Designing a minibinder against a putative pre-16S rRNA nuclease

The site on this nuclease from Candidatus Dependentiae mixes oily side chains with charged ones and stretches of loop backbone. How can a binder cover the oily parts without leaving polar groups stranded?

The target, possibly one domain of the protein: MPKIMALDLGDQWVGIALSDTSLIFAKPNTTVNINDIEEFLSNFIEKENIKEIVIGYPKTLRGTESEQTLKVLNWKSQVEKKFPEIKFVLWDERLSSKRAAALKPAKTKDEKLKSHAIAAAFILDSYLSFLSSRI

The starting binder, 63 residues with two helices: DESSYAELLKLLYKLQAKKLRQLLEKFRKMDEKGKRKIYSRIKRAIKEFEKFDREYKEYKKKQ

The predicted pose of the binder on its target:
Amino acid sequence: MPKIMALDLGDQWVGIALSDTSLIFAKPNTTVNINDIEEFLSNFIEKENIKEIVIGYPKTLRGTESEQTLKVLNWKSQVEKKFPEIKFVLWDERLSSKRAAALKPAKTKDEKLKSHAIAAAFILDSYLSFLSSRI
Amino acid sequence: DESSYAELLKLLYKLQAKKLRQLLEKFRKMDEKGKRKIYSRIKRAIKEFEKFDREYKEYKKKQ
């Protein structure tokens, strides 16, 4: 089965997670600069045979839109045009953001970058759990 | 005191271990027809968790 990818869109950094082929586990993959994300996706979609990408959706879901919410929506619209064969899904990241916010600060820049990939993995895990509950 | 990265990785590891345990328990309770249908998926899930388990244990050794 095709793997599912998840993105944690930040201001500078995008955390990336990837599922296994059985769609059970969410694994952190890498973190890339937001300016490089479209090039990364072009290569990675083909390499990993990705058909579905989950995007973490900011927490202002009660009708109030933040600047970050609008950035995510605009970005999604743009990548859908570039990758028309890919299903892009917005997913509520409030639970994964809560987990990250409850933890101590990262000790190094490298750990801070890697934490973005773990945040993407929690987003993906939540989505995979939702998919499995529908069966 | 562990860093935020270490805490997040630990939480993810526990979550994946719990998912595997729940999957194996489901499999154990299936009849033979159900077991044959998903056997290859179960074998793949075990193999994938073993990869993550090795990576996590290697990270912990370096701490």

All structures and binding outcomes here come from computation, and none has been measured. Changes are always to the binder, and each trial is compared with the template, the best design so far.

Trial 1. Leu23, in the first helix, only grazes target Ile24. What is your call on Leu23→Glu: keep, cut or indifferent? Result: Keep; predicted binding improves, and this becomes the template. Glu23 packs against Ile24, and binder Lys19 gains contact with target Phe25. Glutamate may suit this edge because its carbons can touch the target while its charge stays in water.

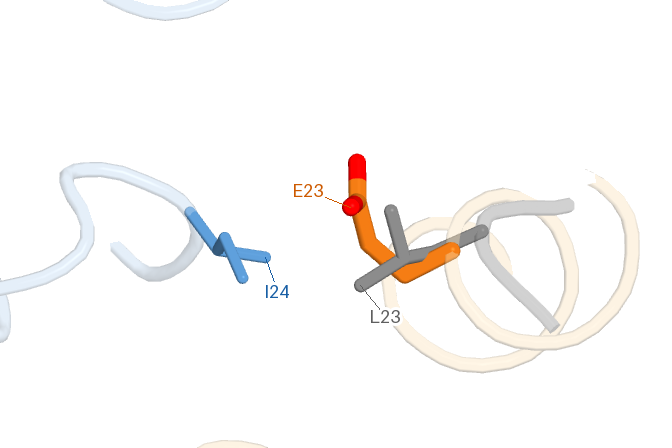
Leu23→Glu beside target Ile24, with the old side chain gray, the new one orange and target residues blue. In every panel, a dashed line is a polar contact in that particular model; the text follows the consensus of the predictions, so the two can differ.

Trial 2. In the first helix, Leu8 touches target Leu103, Ser115 and Ile118, Leu11 touches Phe122, and Leu15 touches Phe122 and Asp125. Would the binder bind better or worse after Leu8→Ala, Leu11→Arg and Leu15→Ile? Result: Better, the model predicts, and all three enter the template. Each new residue touches target Phe122, while Ala8 also meets Ala101 and Ile118, and Arg11 meets Ala100. Less bulk may let the helix settle, but no single change can take the credit.

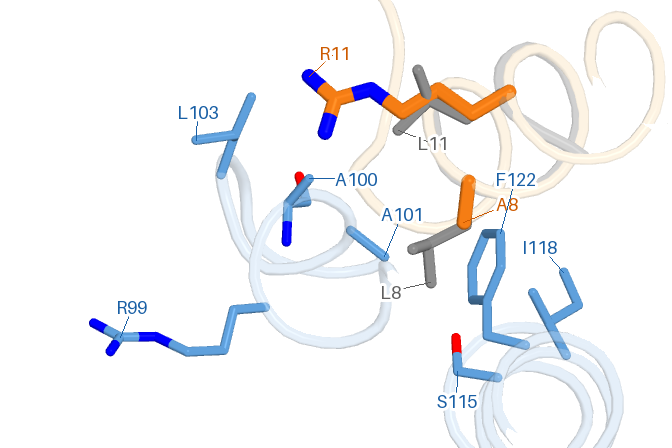
Leu8→Ala and Leu11→Arg near target Ala100, Leu103, Ile118 and Phe122.

Trial 3. Leu9 rests on target Ile118, Arg11 on Ala100 and Phe122, and the second helix's Phe49 on Phe25. How do you rate Leu9→Ala, Arg11→Ile and Phe49→Met? Result: Very harmful, most likely; the model cannot place the binder reliably. Thinner packing at both ends of the site could be responsible.

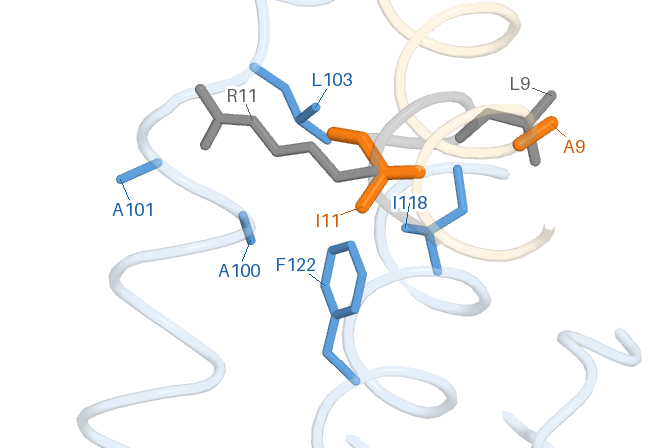
Arg11→Ile and Leu9→Ala near target Ala100, Ile118 and Phe122.

Trial 4. Glu23 touches target Ile24, and Phe52, in the second helix, lies against target Lys27. True or false: Glu23→Gln with Phe52→Lys makes a weaker binder? Result: True, it is predicted to be much weaker, with no dependable bound structure. Putting a positive charge beside Lys27 is a plausible cause, though neither change is tested alone.

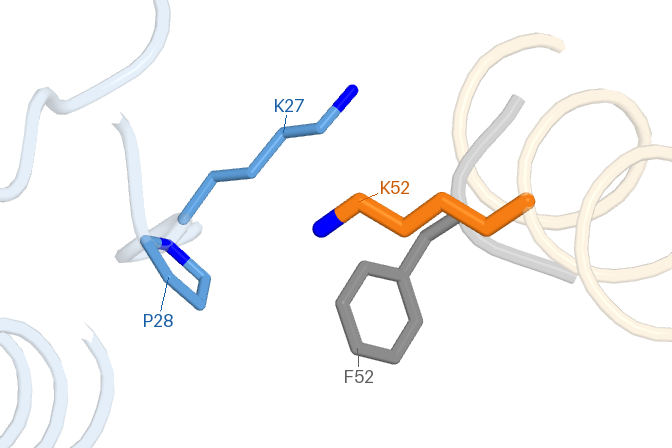
Phe52→Lys laid onto the earlier design's pose, beside target Lys27 and Pro28.

Trial 5. In the opening loop, Glu2 brushes target Lys104, while Ser3 touches Ala106 and Lys107 and hydrogen-bonds to Glu111. Leu9 sits on target Ile118. Should you prioritize Glu2→Lys, Ser3→Thr and Leu9→Phe? Result: No particular reason; expected binding is about the same, so the template stays. Lys2 finds no lasting partner, Thr3 touches target Leu103 and pairs backbones with Lys104, and Phe9 still covers Ile118. The loop seems to trade one set of contacts for another.

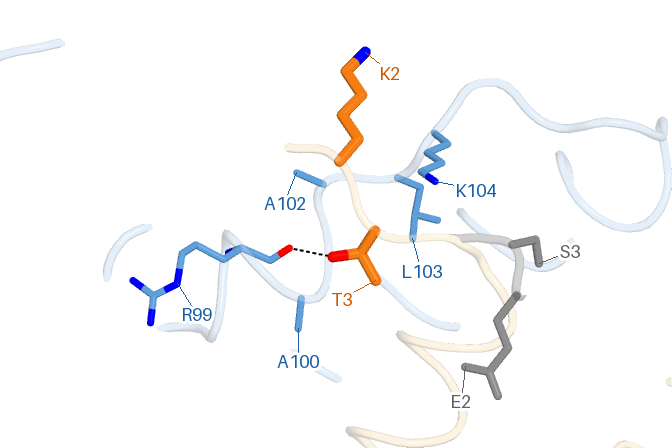
Ser3→Thr and Glu2→Lys near target Leu103 and Lys104, with the old binder laid onto the new pose.

Trial 6. Gln16, in the first helix, packs against target Phe25 and hydrogen-bonds to the backbone of Ala26. Keep, cut or indifferent on Gln16→Asn? Result: Indifferent; predicted binding is flat, and the template stands. Asn16 makes both contacts, so the shorter amide apparently does the same job, although binder Leu20 slips off Phe25.

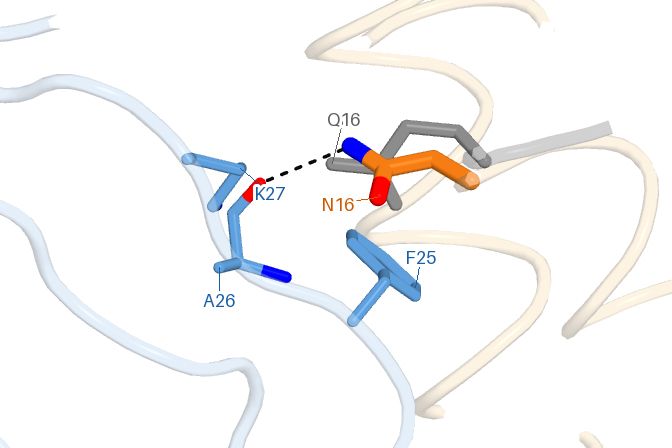
Gln16→Asn beside target Phe25, Ala26 and Lys27.

Trial 7. One helical turn along, Leu20 also leans on target Phe25. Is binding better or worse after Leu20→Ile? Result: Worse, by prediction, so the change is dropped. Ile20 still reaches Phe25, but binder Lys19 and Arg41 lose hydrogen bonds to target Ser129 and Ser22, respectively. Branching nearer the backbone may shift how the helices sit.

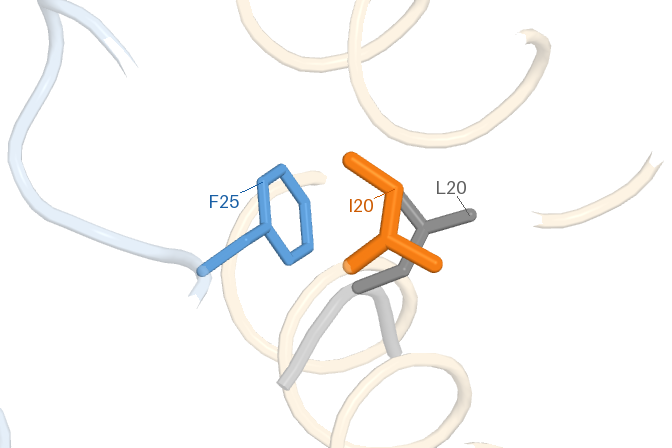
Leu20→Ile beside target Phe25.

Trial 8. Gln16 and Leu20 both touch target Phe25, with Gln16 also bonded to Ala26. How do you rate Gln16→Asn and Leu20→Ile together? Result: Beneficial, according to the model, and both join the template. Asn16 keeps its contacts, while Ile20 merely skims target Ile24. In the second helix, Arg41 and Glu48 gain hydrogen bonds to target Ser22 and Thr21, respectively. Neither change helps alone, so the pair probably permits a different seating against this loop.

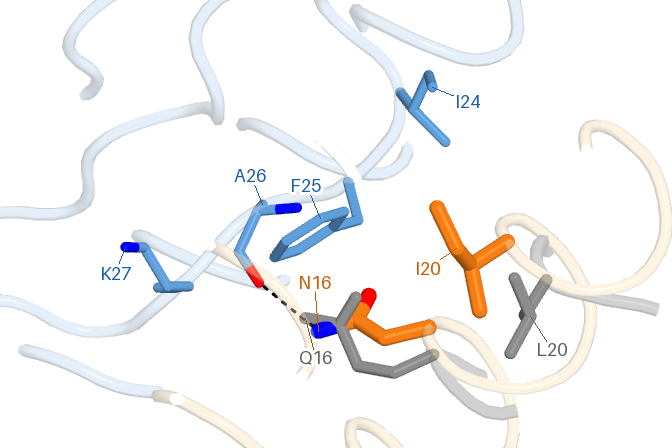
Gln16→Asn and Leu20→Ile near target Ile24, Phe25 and Ala26.

Trial 9. Asn16 now holds target Phe25 and the Ala26 backbone. True or false: Asn16→Arg weakens binding? Result: True, and the predicted drop is large. Arg16 retains both contacts, but binder Lys19 loses its hydrogen bond to the target's Asp125 backbone, and Arg41 loses one to Ser22. A long, positive side chain may fit poorly near target Lys27, where either neutral amide is accepted.

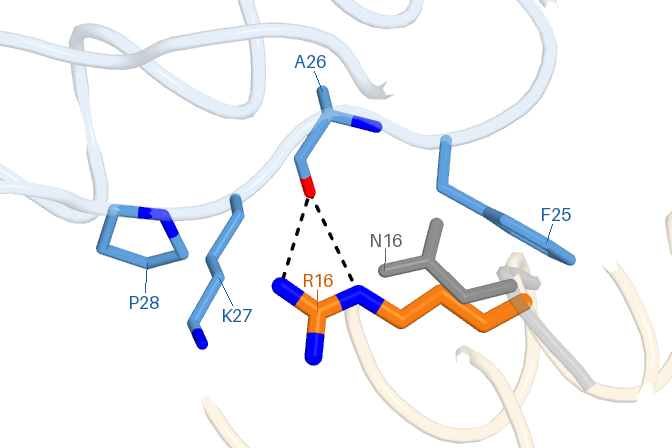
Asn16→Arg among target Phe25, Ala26, Lys27 and Pro28.

Trial 10. Ser4, starting the first helix, bonds to the backbone of target Lys104. Leu9 touches target Ile118, Asn16 holds Phe25 and Ala26, and Glu48 bonds to Thr21 beside Asp20. Should you prioritize Ser4→Glu, Leu9→Arg, Asn16→Ile and Glu48→Lys? Result: No; predicted binding falls sharply, and no credible complex emerges. Three hydrogen-bonding residues are replaced and a charge lands by an oily surface, so blame cannot be assigned.

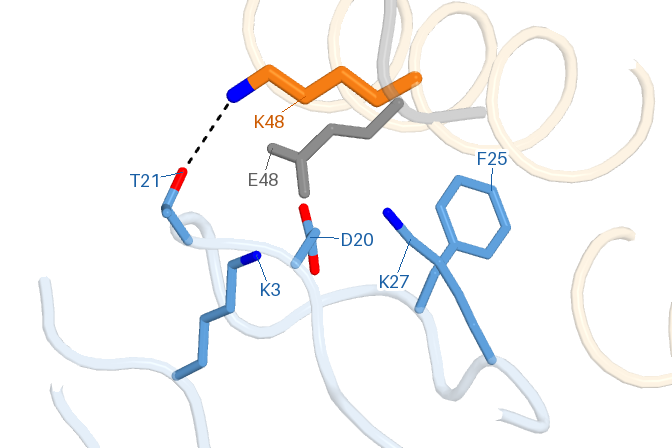
Glu48→Lys near target Asp20, Thr21 and Lys27.

Trial 11. Leu12, in the first helix, nestles among target Pro28, Ala121 and Phe122, while Phe52 touches Lys27. Keep, cut or indifferent on Leu12→Gln with Phe52→Leu? Result: Cut; modelled binding is far worse, and the binder's position is uncertain. Burying an amide in that nonpolar hollow is probably costly, and losing the ring may add to the damage.

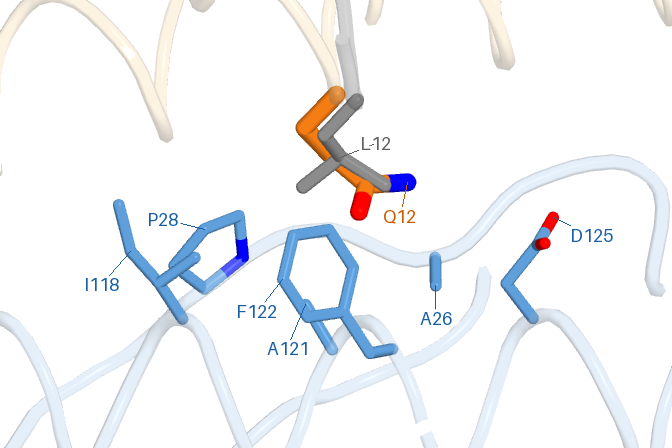
Leu12→Gln among target Pro28, Ile118, Ala121 and Phe122.

Trial 12. Tyr5, in the first helix, spans target Glu111, Lys114 and Ile118. Leu9 also meets Ile118, Ile15 grazes target Phe122 and Asp125, and Glu48 bonds to Thr21. Better or worse after Tyr5→Gln, Leu9→Phe, Ile15→His and Glu48→Thr? Result: Much worse, the prediction says, with no trustworthy docking. Phe9 was tolerated in trial 5, so suspicion falls more on the other three.

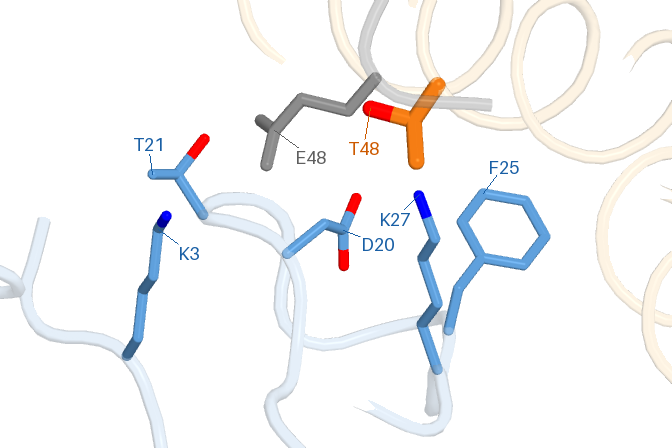
Glu48→Thr near target Asp20, Thr21 and Phe25.

Trial 13. Glu48 hydrogen-bonds to the side chain and backbone of target Thr21, but lies close to the like-charged Asp20. How do you rate Glu48→Leu? Result: Harmful, most likely; the model prefers the template. Leu48 packs against target Asp20, Phe25 and Lys27 but cannot make those bonds, and binder Lys19 and Arg41 each lose one too. The polar network seems worth more than relief from repulsion.

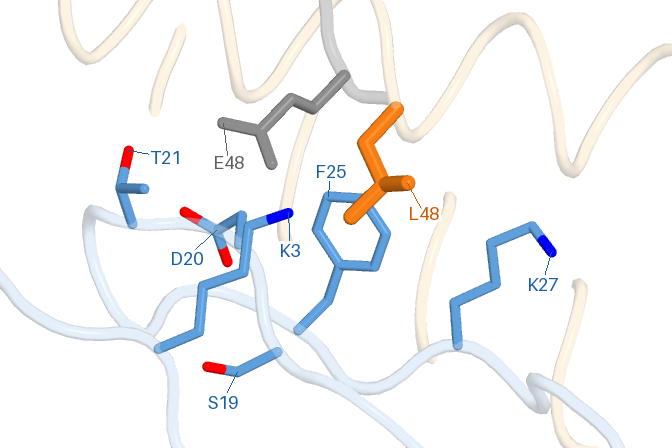
Glu48→Leu near target Asp20, Thr21, Phe25 and Lys27.

Trial 14. In the second helix, Ala45 lightly touches target Asp20, Ser22, Ile24 and Phe25, while Tyr39, Lys47 and Lys60 have no consistent target contact. True or false: Tyr39→Lys, Ala45→Gly, Lys47→Arg and Lys60→Met weaken binding? Result: False, predicted binding strengthens, and all four enter the template. The Gly45 backbone hydrogen-bonds to target Ser22, and binder Phe52 gains Phe25. Removing a methyl may allow a closer approach; the other three still make no steady contact, but could matter indirectly.

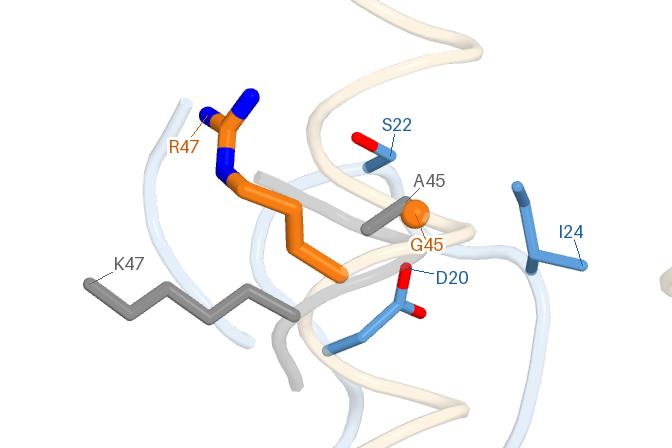
Ala45→Gly and Lys47→Arg, with target Asp20, Ser22 and Ile24.

Trial 15. Phe52 now covers target Phe25 and Lys27, and Tyr59, late in the second helix, skims Glu111 and Lys114. Should you prioritize Phe52→Glu with Tyr59→Arg? Result: No; expected binding falls steeply, with no reliable bound arrangement. Lysine, leucine and glutamate at 52 have all accompanied large predicted losses, suggesting that the ring matters, though each came with another change.

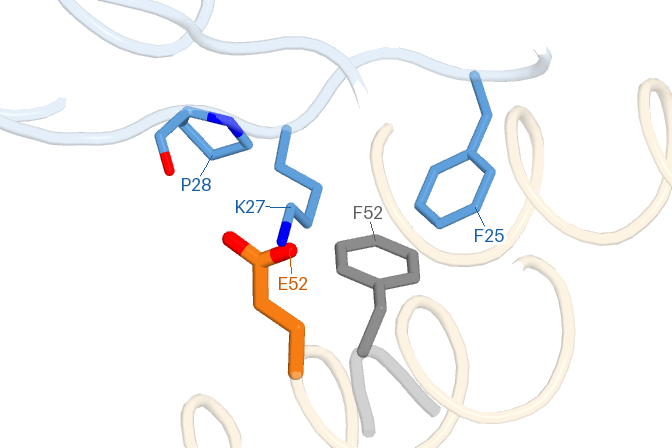
Phe52→Glu laid onto the earlier design's pose, near target Phe25, Lys27 and Pro28.

Trial 16. Asp1 forms a salt bridge with target Lys104 and a backbone hydrogen bond to Lys107, both of which Glu2 brushes. Keep, cut or indifferent on Asp1→Tyr with Glu2→Trp? Result: Indifferent; computed binding barely moves, and the template stays. Tyr1 grazes target Ala101, Ala102 and Lys104, while Trp2 lies on Arg99 and Leu103. New packing may offset the lost polar contacts.

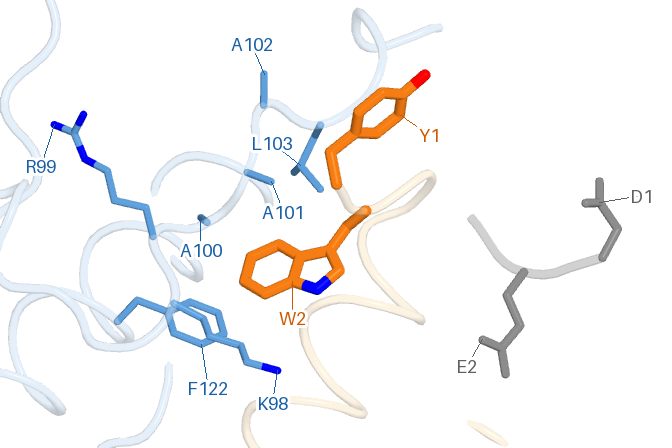
Asp1→Tyr and Glu2→Trp near target Arg99, Ala101 and Leu103, with the old binder laid onto the new pose.

Trial 17. Asp1 pairs with target Lys104 and Lys107, Ile20 packs against Ile24 and Phe25, and Arg41 hydrogen-bonds to Ser22. Better or worse after Asp1→Gln, Ile20→Phe and Arg41→Asn? Result: Worse, in the model, so none is kept. Gln1 loses its partners, Phe20 hardly reaches target Ile24, and Asn41 only brushes Ser22, which also loses binder Gly45. A loosened grip on that loop is a likely explanation.

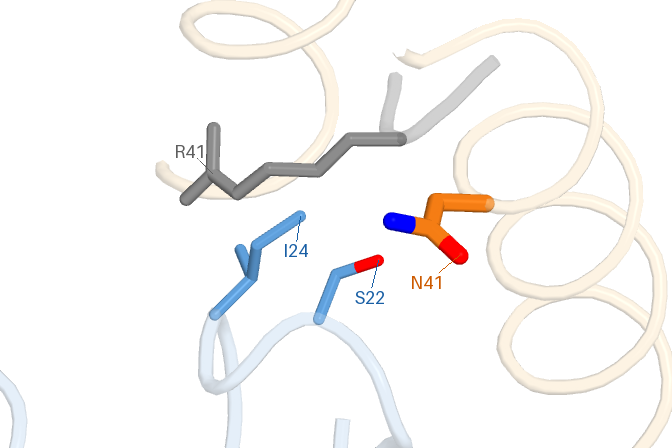
Arg41→Asn near target Ser22 and Ile24.

The best design comes from trial 14 and carries the changes of trials 1, 2, 8 and 14. It is predicted to bind far better than the start, with a confidently modelled interface.

Its sequence: DESSYAEALKRLYKINAKKIRQELEKFRKMDEKGKRKIKSRIKRGIREFEKFDREYKEYMKKQ

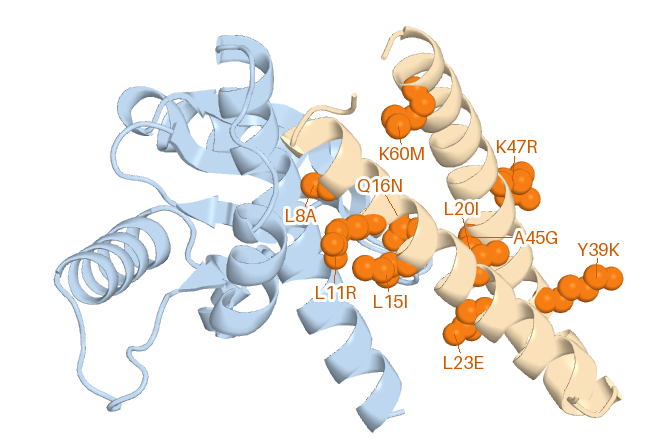
The final complex, with the target pale blue, the binder pale orange and side chains that differ from the start as orange spheres.

What does this target want? Over its helical patch, Ile118 and Phe122, the predictions favor binder Tyr5, a small Ala8, and nonpolar Leu12 and Ile15. Around target Ile24 and Phe25, they favor binder Ile20 paired with Asn16, Glu23 at the edge, and aromatic rings at 49 and 52.

The favored polar anchors run from Ser4 to target Lys104, Asn16 to Ala26, Lys19 to Asp125 and Ser129, Arg41 and Gly45 to Ser22, and Glu48 to Thr21. The binder's first three positions appear more forgiving.

The predictions argue against arginine at 16 and leucine at 48. On less direct evidence, they also discourage a polar residue at 12, replacing Phe52 or shortening Arg41. Neighboring changes are best judged together, since Ile20 is favored only in the company of Asn16.